Side-chain swaps in a nanobody against the acylphosphatase-like protein MJ0553

Target, the acylphosphatase-like domain of Methanocaldococcus jannaschii MJ0553: TYELIIYGRVQHVGFRDRIEHIGRGLGISGVVYNHKDGTVRILANFDDEEIKELFKKSIKALEKKDKLIKIEKIEEKELNAYIEFPEGISRLSSDDILE

Starting binder, a 126-residue nanobody: QVQLVESGGGLVQPGGSLRLSCAASGFPSGRFSRTYMGWFRQAPGQGLEAVAAINPDGRIKYYADSVKGRFTISRDNSKNTLYLQMNSLRAEDTAVYYCAALKAFLAILGGSADYWGQGTLVTVSS

Backbone model:
């Protein structure tokens, strides 16, 4: 399971909704949520490295499609953990704080 | 006063199964159903190891690589109870298993919990 940390102007600009659409199109299971530090976080499982890289590329491309979105950095961390998610990627509610 | 009480431990042969239960009491009304829960274990002479965690509605689950595919965490919020189904047990699964109430889901990876049970011993021996 991977954590992606996305820095920039990414909260309150419709970013999570767009990530949900991309993730569903790629068959990715995970969650996306806003973090207190202003970043957007994604916890997800990927079938292989190619799907993970395509997911990241598709997210970066959102900056070209929407002037409100600015992506300064995407950090990637492989967790020493396996997390099971419901099918598909979804937004995490405020009641399901992961950190 | 929140209390977590584990049960279901015991002696089992390799390849066998056990189901652990953790009965929670003392939570304010409805609070258990909003609490992240997890299982830790400690083998003799070893540090504490995260085993599994589960979010409040039971849909998001963590498993350590060492138990993935063999153990299943679940919960019954109507009974304020957490479960760990352990299948295909191995000698290296021998440990005291602790139920824990977590402040957040990823707290399981840091070995941190708000409340701990007293533990139940699982021995896997041929």
């Amino acid at each position: 399971t991977y954590e992606l940390i996305i820095y920039g102007r990414v909260q309150h600009v419709g970013f999570r909704d767009r990530i949900e659409h991309i993730g569903r199109g790629l068959g990715i299971s995970g969650v996306v949520y806003n973090h207190k530090d202003g970043t957007v976080r994604i916890l997800a499982n990927f079938d292989d490295e190619e799907i993970k890289e395509l997911f990241k590329k598709s997210i970066k491309a959102l900056e070209k499609k929407d002037k409100l979105i600015k992506i300064e950095k995407i950090e990637e961390k492989e967790l020493n953990a396996y997390i099971e998610f419901p099918e598909g990627i979804s937004r995490l509610s405020s009641d399901d704080i992961l950190e | 006063q929140v209390q977590l009480v584990e049960s279901g431990g015991g002696l089992v042969q390799p390849g066998g199964s056990l189901r652990l239960s953790c009965a929670a009491s003392g939570f304010p009304s409805g609070r258990f159903s909003r609490t992240y829960m997890g299982w830790f274990r400690q083998a003799p002479g070893q540090g504490l190891e995260a085993v599994a965690a589960i979010n409040p509605d039971g849909r998001i689950k963590y498993y350590a690589d060492s138990v993935k595919g063999r153990f299943t965490i679940s919960r019954d919020n109507s009974k304020n109870t957490l479960y760990l189904q352990m299948n295909s047990l191995r000698a290296e699964d021998t440990a005291v298993y602790y139920c824990a109430a977590l402040k957040a889901f990823l707290a399981i990876l840091g070995g941190s919990a708000d409340y701990w049970g007293q533990g139940t011993l699982v021995t896997v021996s041929s």

The site comprised the target's stretch from Leu79 to Pro86, partly strand; strand residues Val31, Tyr33 and Leu43; Leu92; and an acidic and hydrophobic tail from Asp95 to Glu99. Numbering is sequential along each chain and follows no antibody scheme. All structures and binding effects here were predicted by computation, and none was measured.

The starting binder, the first parent, had no reliable pose, so its contacts were unknown. The first mutant had tryptophan in place of Lys61 and valine in place of Tyr62, both in CDR2, and proline in place of Leu109 in CDR3. For these swaps, predicted binding was steady at the same poor level. No dependable pose emerged, and the parent stayed.

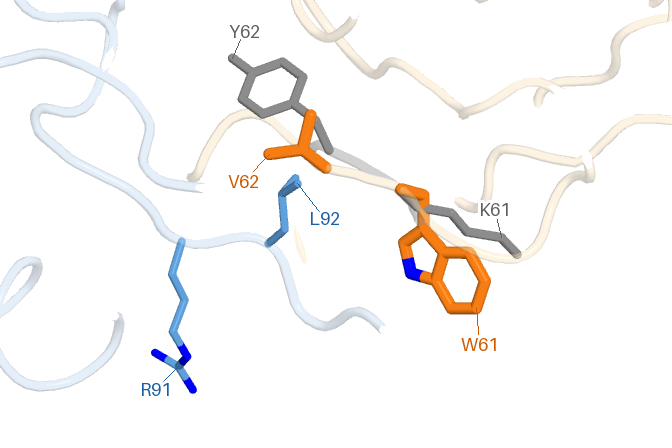
Trp61 and Val62 near target Arg91 and Leu92, with the old binder overlaid on the new pose (old side chains gray, new orange, target blue). Dashes in these pictures mark polar contacts in a single prediction; some don't hold up in repeat predictions, and the text doesn't count them.

Next came histidine in place of Phe105 in CDR3. The modelled grip of this mutant neither tightened nor loosened appreciably. The more polar ring left the pose unresolved and was not kept.

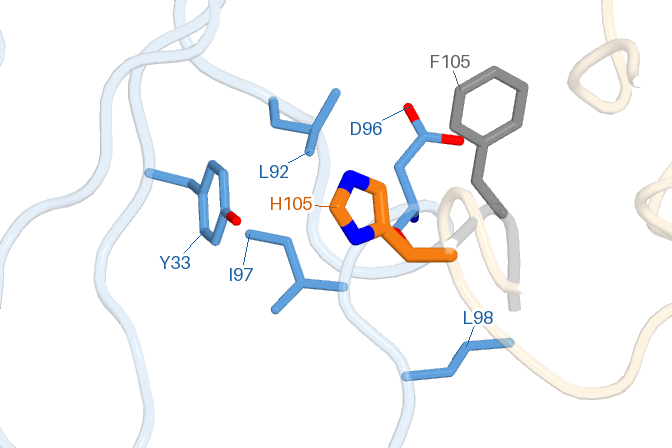
His105 near target Tyr33, Leu92 and Asp96, with the old binder overlaid.

Another mutant put tyrosine in place of Lys61. Should the binder carry this swap, its affinity was expected to hold steady. Trading a charge for an aromatic ring gave no trustworthy pose, and lysine stayed.

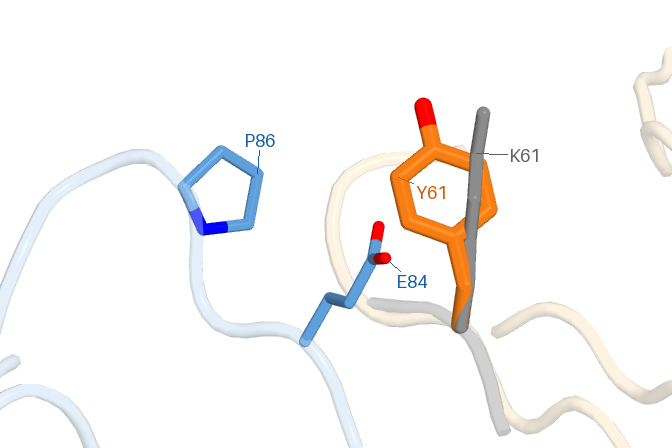
Tyr61 with target Glu84 and Pro86.

The adjacent CDR2 position received leucine in place of Ile60. The poor predicted interaction was undisturbed by the swap. Moving the side-chain branch did not settle the binder, and the parent stood.

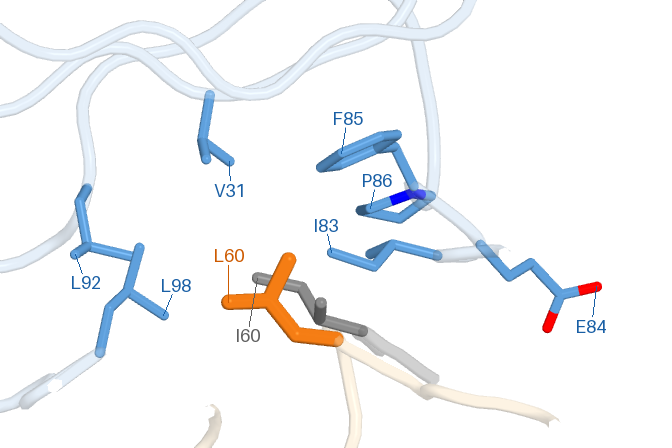
Leu60 with target Val31, Phe85 and Pro86.

Histidine in place of Lys61 rendered the binder neither more nor less potent at binding in the model. Like the other rings tried there, it produced no clear pose and was dropped.

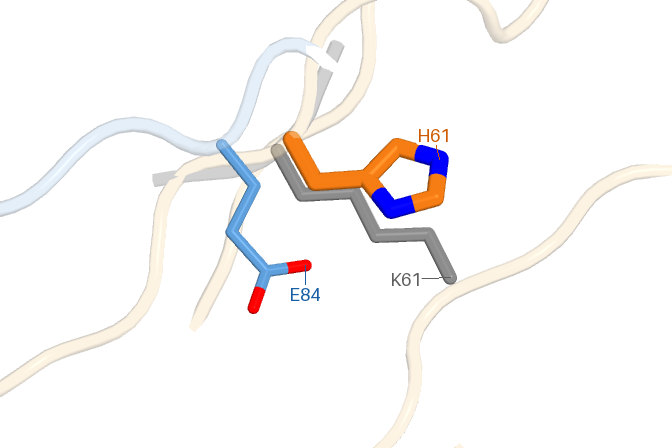
His61 with target Glu84.

CDR3 then received histidine in place of Ala104. This sequence was predicted to bind with unchanged tightness. The added bulk left the pose uncertain, and the starting binder remained the parent.

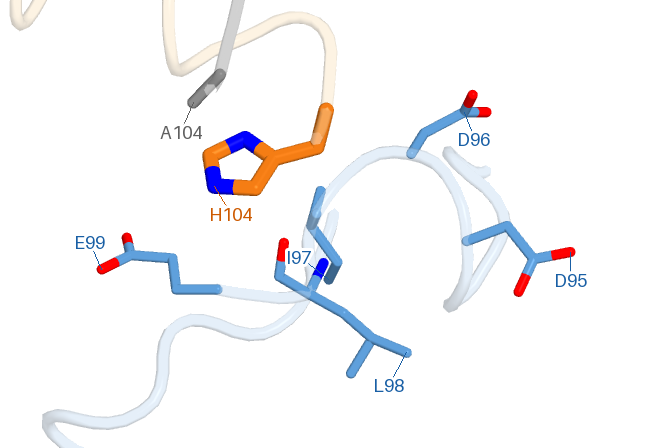
His104 with target Asp95 through Glu99.

The next mutant had glycine in place of Ala104 and alanine in place of Ser112, both in CDR3. For this pair, predicted binding was far higher, and the mutant became the parent. A definite pose appeared, with CDR2 along the target's strand and CDR3 against its tail. Gly104 grazed target Asp95, Asp96 and Leu98, while Ala112 made no lasting contact. Glycine's small size and flexibility may have let the loop approach the tail, although neither swap was tested alone.

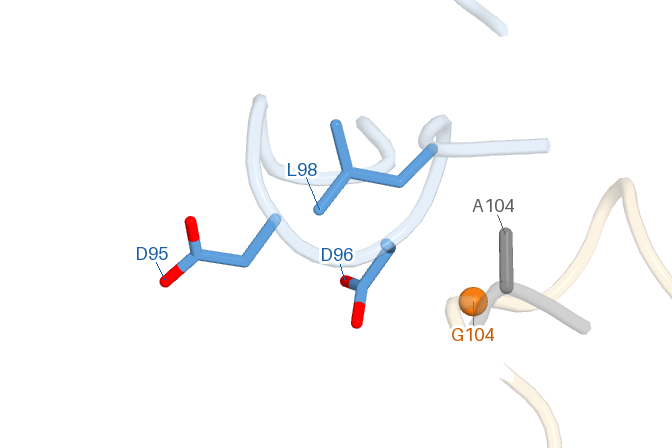
Gly104 near target Asp95, Asp96 and Leu98, with the old binder overlaid.

Asparagine went in place of Ala107, a CDR3 residue that brushed target Leu98 and Glu99. The mutant's predicted grip loosened, so alanine stayed. Asn107 only skimmed target Ile97 and Leu98, and binder Arg59 lost its packing against target Pro86. A polar amide was perhaps poorly suited to those hydrophobic neighbours.

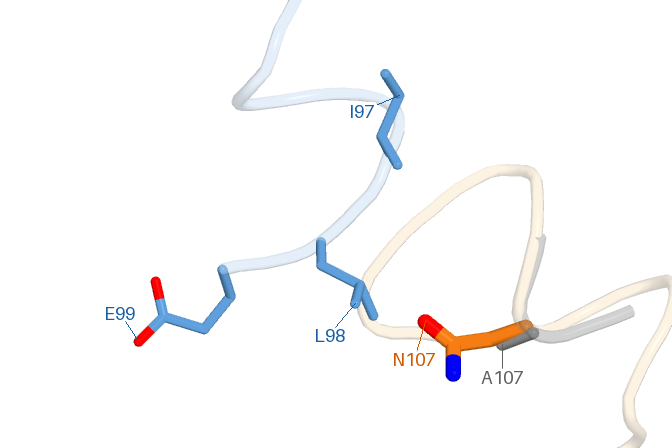
Asn107 with target Ile97, Leu98 and Glu99.

Methionine was put in place of both Tyr36 and Tyr62. Tyr36, in CDR1, had packed against and hydrogen-bonded to target Asp96, while Tyr62 lay against target Ala81 and Ile83. Should the binder carry both swaps, its computed affinity would probably fall, and neither was kept. The methionines retained those packing partners, but the bond to Asp96 went with the hydroxyl. The pose shifted, adding CDR3 contacts while breaking the backbone bond between binder Asp65 and target Asn80. The losses may have outweighed the gains.

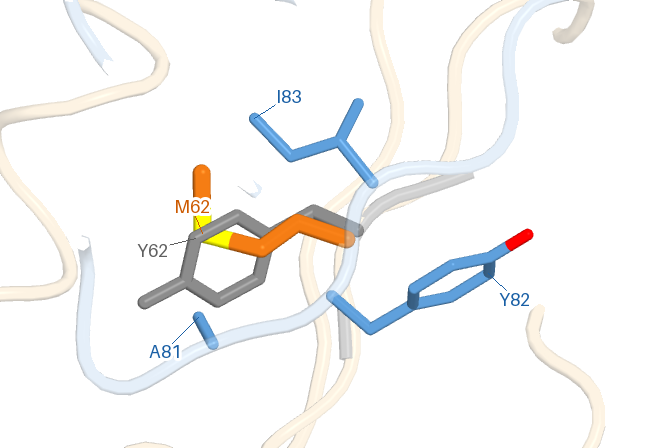
Met62 with target Ala81, Tyr82 and Ile83.

A CDR3 mutant combined methionine in place of Lys103, histidine in place of Phe105 and valine in place of Leu106. Lys103 had rested on target Leu98, and Leu106 on target Tyr33 and Ile97. Phe105 had touched target Leu43 and Leu92 and shared a backbone hydrogen bond with target Asp96. Due to these swaps, the modelled interaction was severely undermined, and they were discarded. No reliable pose remained, possibly because the smaller residues at 105 and 106 offered too little hydrophobic surface.

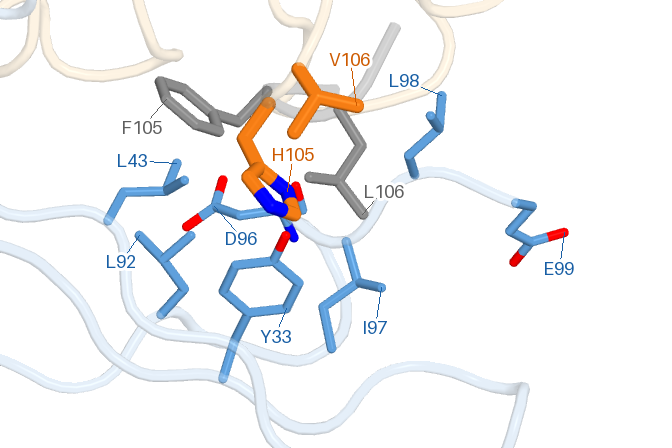
His105 and Val106 with target Tyr33, Leu43, Leu92 and Ile97.

Valine in place of Leu106 was tried again, now with leucine in place of Tyr62. The old residues touched target Tyr33 and Ile97, and target Ala81 and Ile83, respectively. The pair rendered the binder less potent in predicted binding, and the parent stayed. Leu62 kept the tyrosine's partners, but Val106 moved to target Leu43, and binder Tyr36 left target Asp96 for Leu98. The shorter valine may have lacked the reach to hold the tail, though its effect was not isolated.

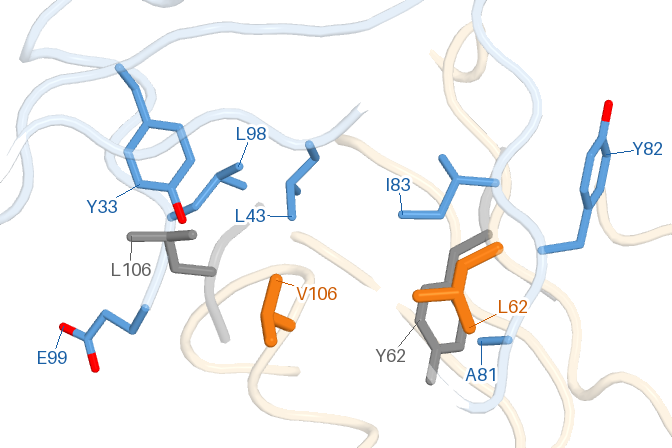
Leu62 and Val106 with target Tyr33, Leu43, Ala81 and Ile83.

Methionine then went in place of Ile60, which lay against target Pro86. The sequence containing this swap was predicted to bind more tightly and became the parent. Met60 reached target Phe85 as well as Pro86. In CDR3, Leu106 gained target Leu92 and Ala107 gained target Glu99, while Phe105 left target Leu43 and Leu92. A longer, flexible side chain likely fitted this hydrophobic patch better.

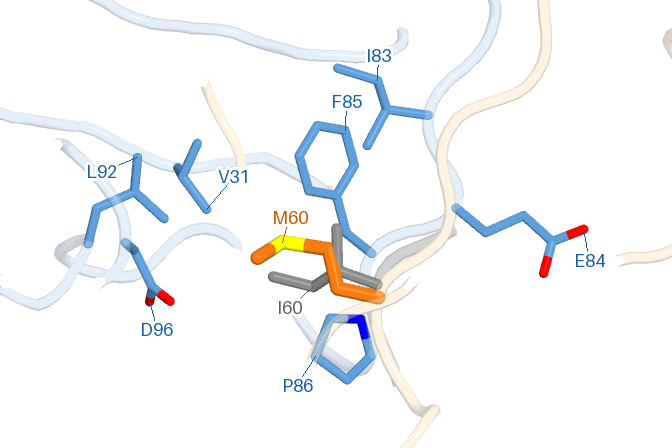
Met60 with target Phe85, Pro86 and Leu92.

The next mutant had asparagine in place of Lys61, valine in place of Tyr62 and arginine in place of Gly104. Lys61 had held target Glu84 through packing and a backbone hydrogen bond, Tyr62 had covered target Ala81 and Ile83, and Gly104 had grazed the tail. For these swaps, computed binding was far lower, and all were dropped. The binder no longer had a credible pose. Arginine may have crowded the tail while the shorter CDR2 residues weakened packing on the strand.

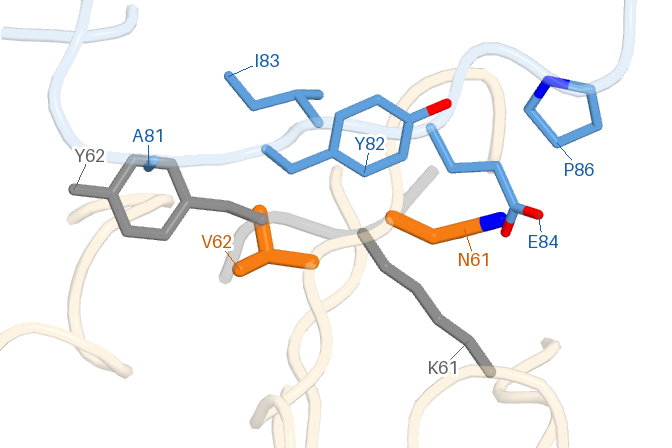
Asn61 and Val62 with target Ala81, Ile83 and Glu84.

Lysine in place of Tyr36 was paired with tyrosine in place of Met60. Tyr36 had bonded to target Asp96, and Met60 had touched target Phe85 and Pro86. The modelled grip loosened greatly, and the parent stood. Lys36 bonded to the backbone of target Asp95, and Tyr60 spread over target Val31, Phe85, Pro86, Leu92 and Asp96. However, binder Phe105 lost its backbone bond to target Asp96, and binder Tyr62 left target Ile83. The bulky ring may have gained its contacts at its neighbours' expense, though the lysine could also have been responsible.

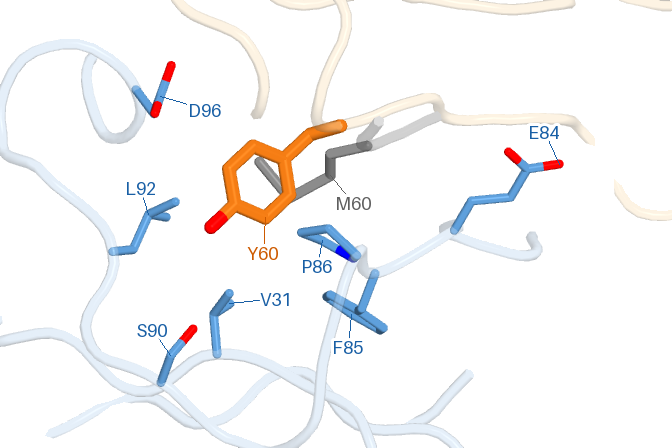
Tyr60 with target Val31, Phe85, Pro86, Leu92 and Asp96.

Another mutant carried serine in place of Tyr36, arginine in place of Lys103 and asparagine in place of Gly111. Tyr36 had engaged target Asp96 and Lys103 target Leu98, while Gly111 in CDR3 had no stable contact. Should the binder carry all three, its affinity was expected to rise, and this mutant became the parent. Ser36 kept the hydrogen bond, Arg103 kept the packing, and Asn111 found no steady partner. Binder Gly104 gained a backbone bond with target Leu98 and binder Phe105 packed against target Asp96, although Met60 left target Pro86. A smaller hydroxyl residue may have let the tail settle against CDR3, but no single swap could be credited.

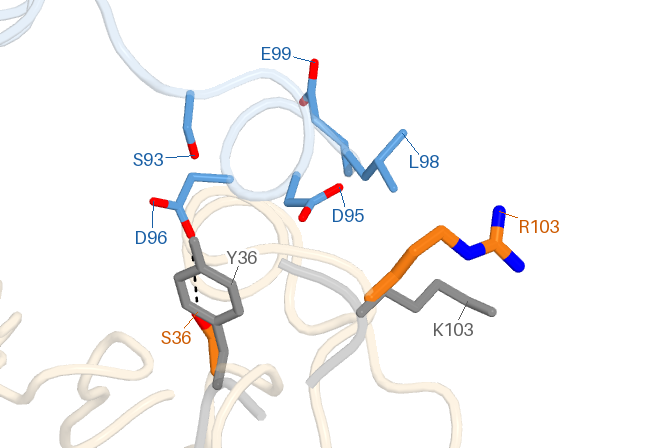
Ser36 and Arg103 with target Asp96 and Leu98.

Next came lysine in place of Arg103, leucine in place of Phe105 and serine in place of Ala112. Arg103 had rested on target Leu98 and Phe105 on target Ile83 and Asp96, while Ala112 brushed target Glu99. Due to these swaps, the predicted interaction was undermined, and they were not kept. In a shifted pose, Lys103 only grazed the tail, Ser112 had no regular contact, and Leu105 made backbone bonds with target Ile97 and Leu98 instead of Asp96. Binder Tyr63 lost its backbone bond to target Tyr82. The phenyl ring, touching both strand and tail, may have kept the binder in register.

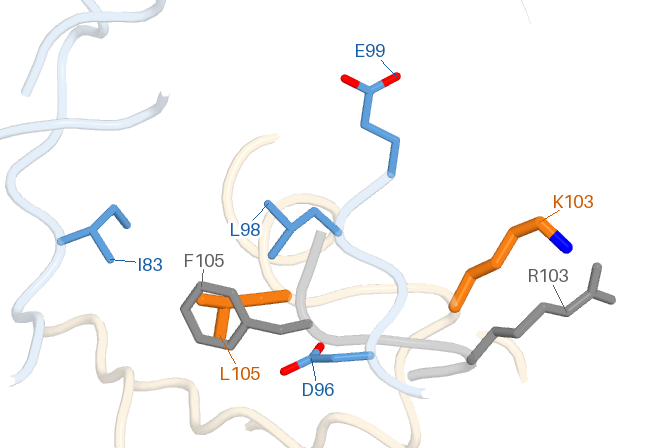
Lys103 and Leu105 with target Ile83, Asp96 and Leu98.

Tyrosine in place of Arg103 and alanine in place of Phe105 again altered the residues facing target Leu98, Ile83 and Asp96. The pair rendered the binder far less potent at binding in the model, and the parent stayed. Tyr103 lay against target Ile97 and Glu99, while Ala105 scarcely reached the tail. The pose moved, and binder Lys61, Tyr62 and Tyr63 all lost strand contacts. This too suggested a need for a large hydrophobic ring at 105, though tyrosine may have contributed.

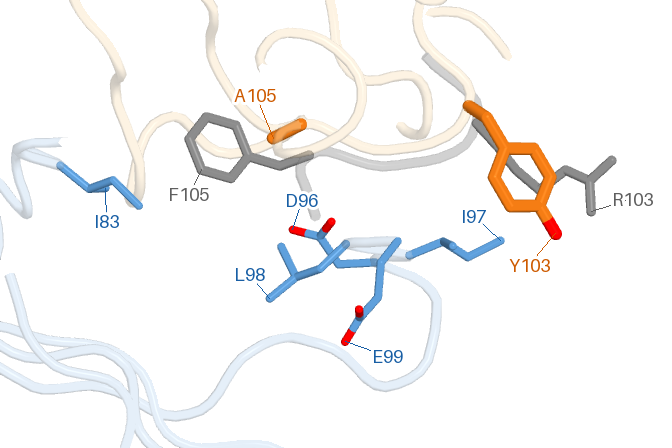
Tyr103 and Ala105 with target Ile83 and Asp96 through Glu99.

Asparagine in place of Lys61 was combined with serine in place of Gly104. Lys61 had packed against and backbone-bonded to target Glu84, and Gly104 had backbone-bonded to target Leu98. This sequence was predicted to bind far more loosely and was dropped. Asn61 kept the bond but lost the packing, while Ser104 touched Leu98 and bonded to its backbone. The pose shifted, bringing binder Asp57 near target Asp96 and breaking backbone bonds to target Asn80 and Tyr82. Charge repulsion and frayed strand pairing plausibly explained the drop.

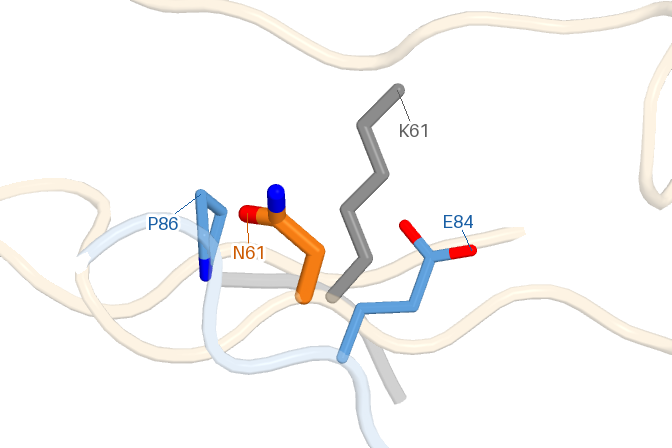
Asn61 with target Glu84 and Pro86.

The best design carried Ser36, Met60, Arg103, Gly104, Asn111 and Ala112, and was predicted to bind far better than the start, with a confidently modelled interface.

Its sequence: QVQLVESGGGLVQPGGSLRLSCAASGFPSGRFSRTSMGWFRQAPGQGLEAVAAINPDGRMKYYADSVKGRFTISRDNSKNTLYLQMNSLRAEDTAVYYCAALRGFLAILGNAADYWGQGTLVTVSS

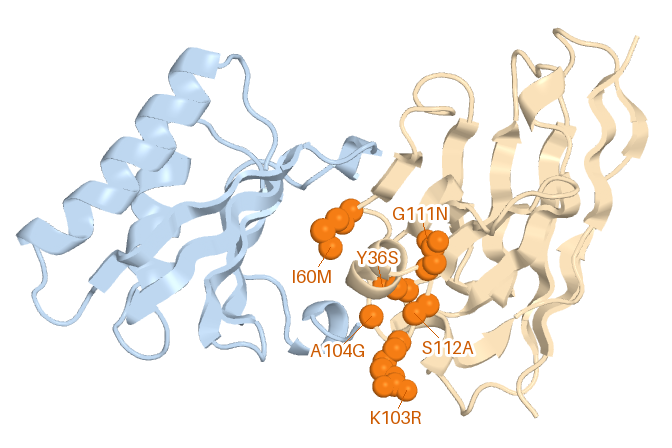
The whole final complex, target pale blue and binder pale orange, with side chains that differ from the start as orange spheres.

The predictions favored a binder that paired its backbone with two target segments. Binder Lys61, Tyr63 and Asp65 bonded to target Glu84, Tyr82 and Asn80, supported by packing from the long Lys61 side chain, aromatic Tyr62 and framework Lys68. At the tail, binder Gly104 bonded to target Leu98, and binder Phe105 and Leu106 to target Asp96.

Around those bonds, the favored binder had a small hydroxyl at 36, flexible methionine at 60, a long side chain such as arginine at 103, glycine at 104, phenylalanine at 105, leucine at 106 and small alanine at 107. Only the preferences at 60 and 107 rested on single swaps. The predictions disfavored asparagine at 107 and combinations that added a side chain at 104, shrank 61, 62, 105 or 106, or paired Lys36 with Tyr60. New contacts did not appear to compensate when backbone pairing with the target slipped.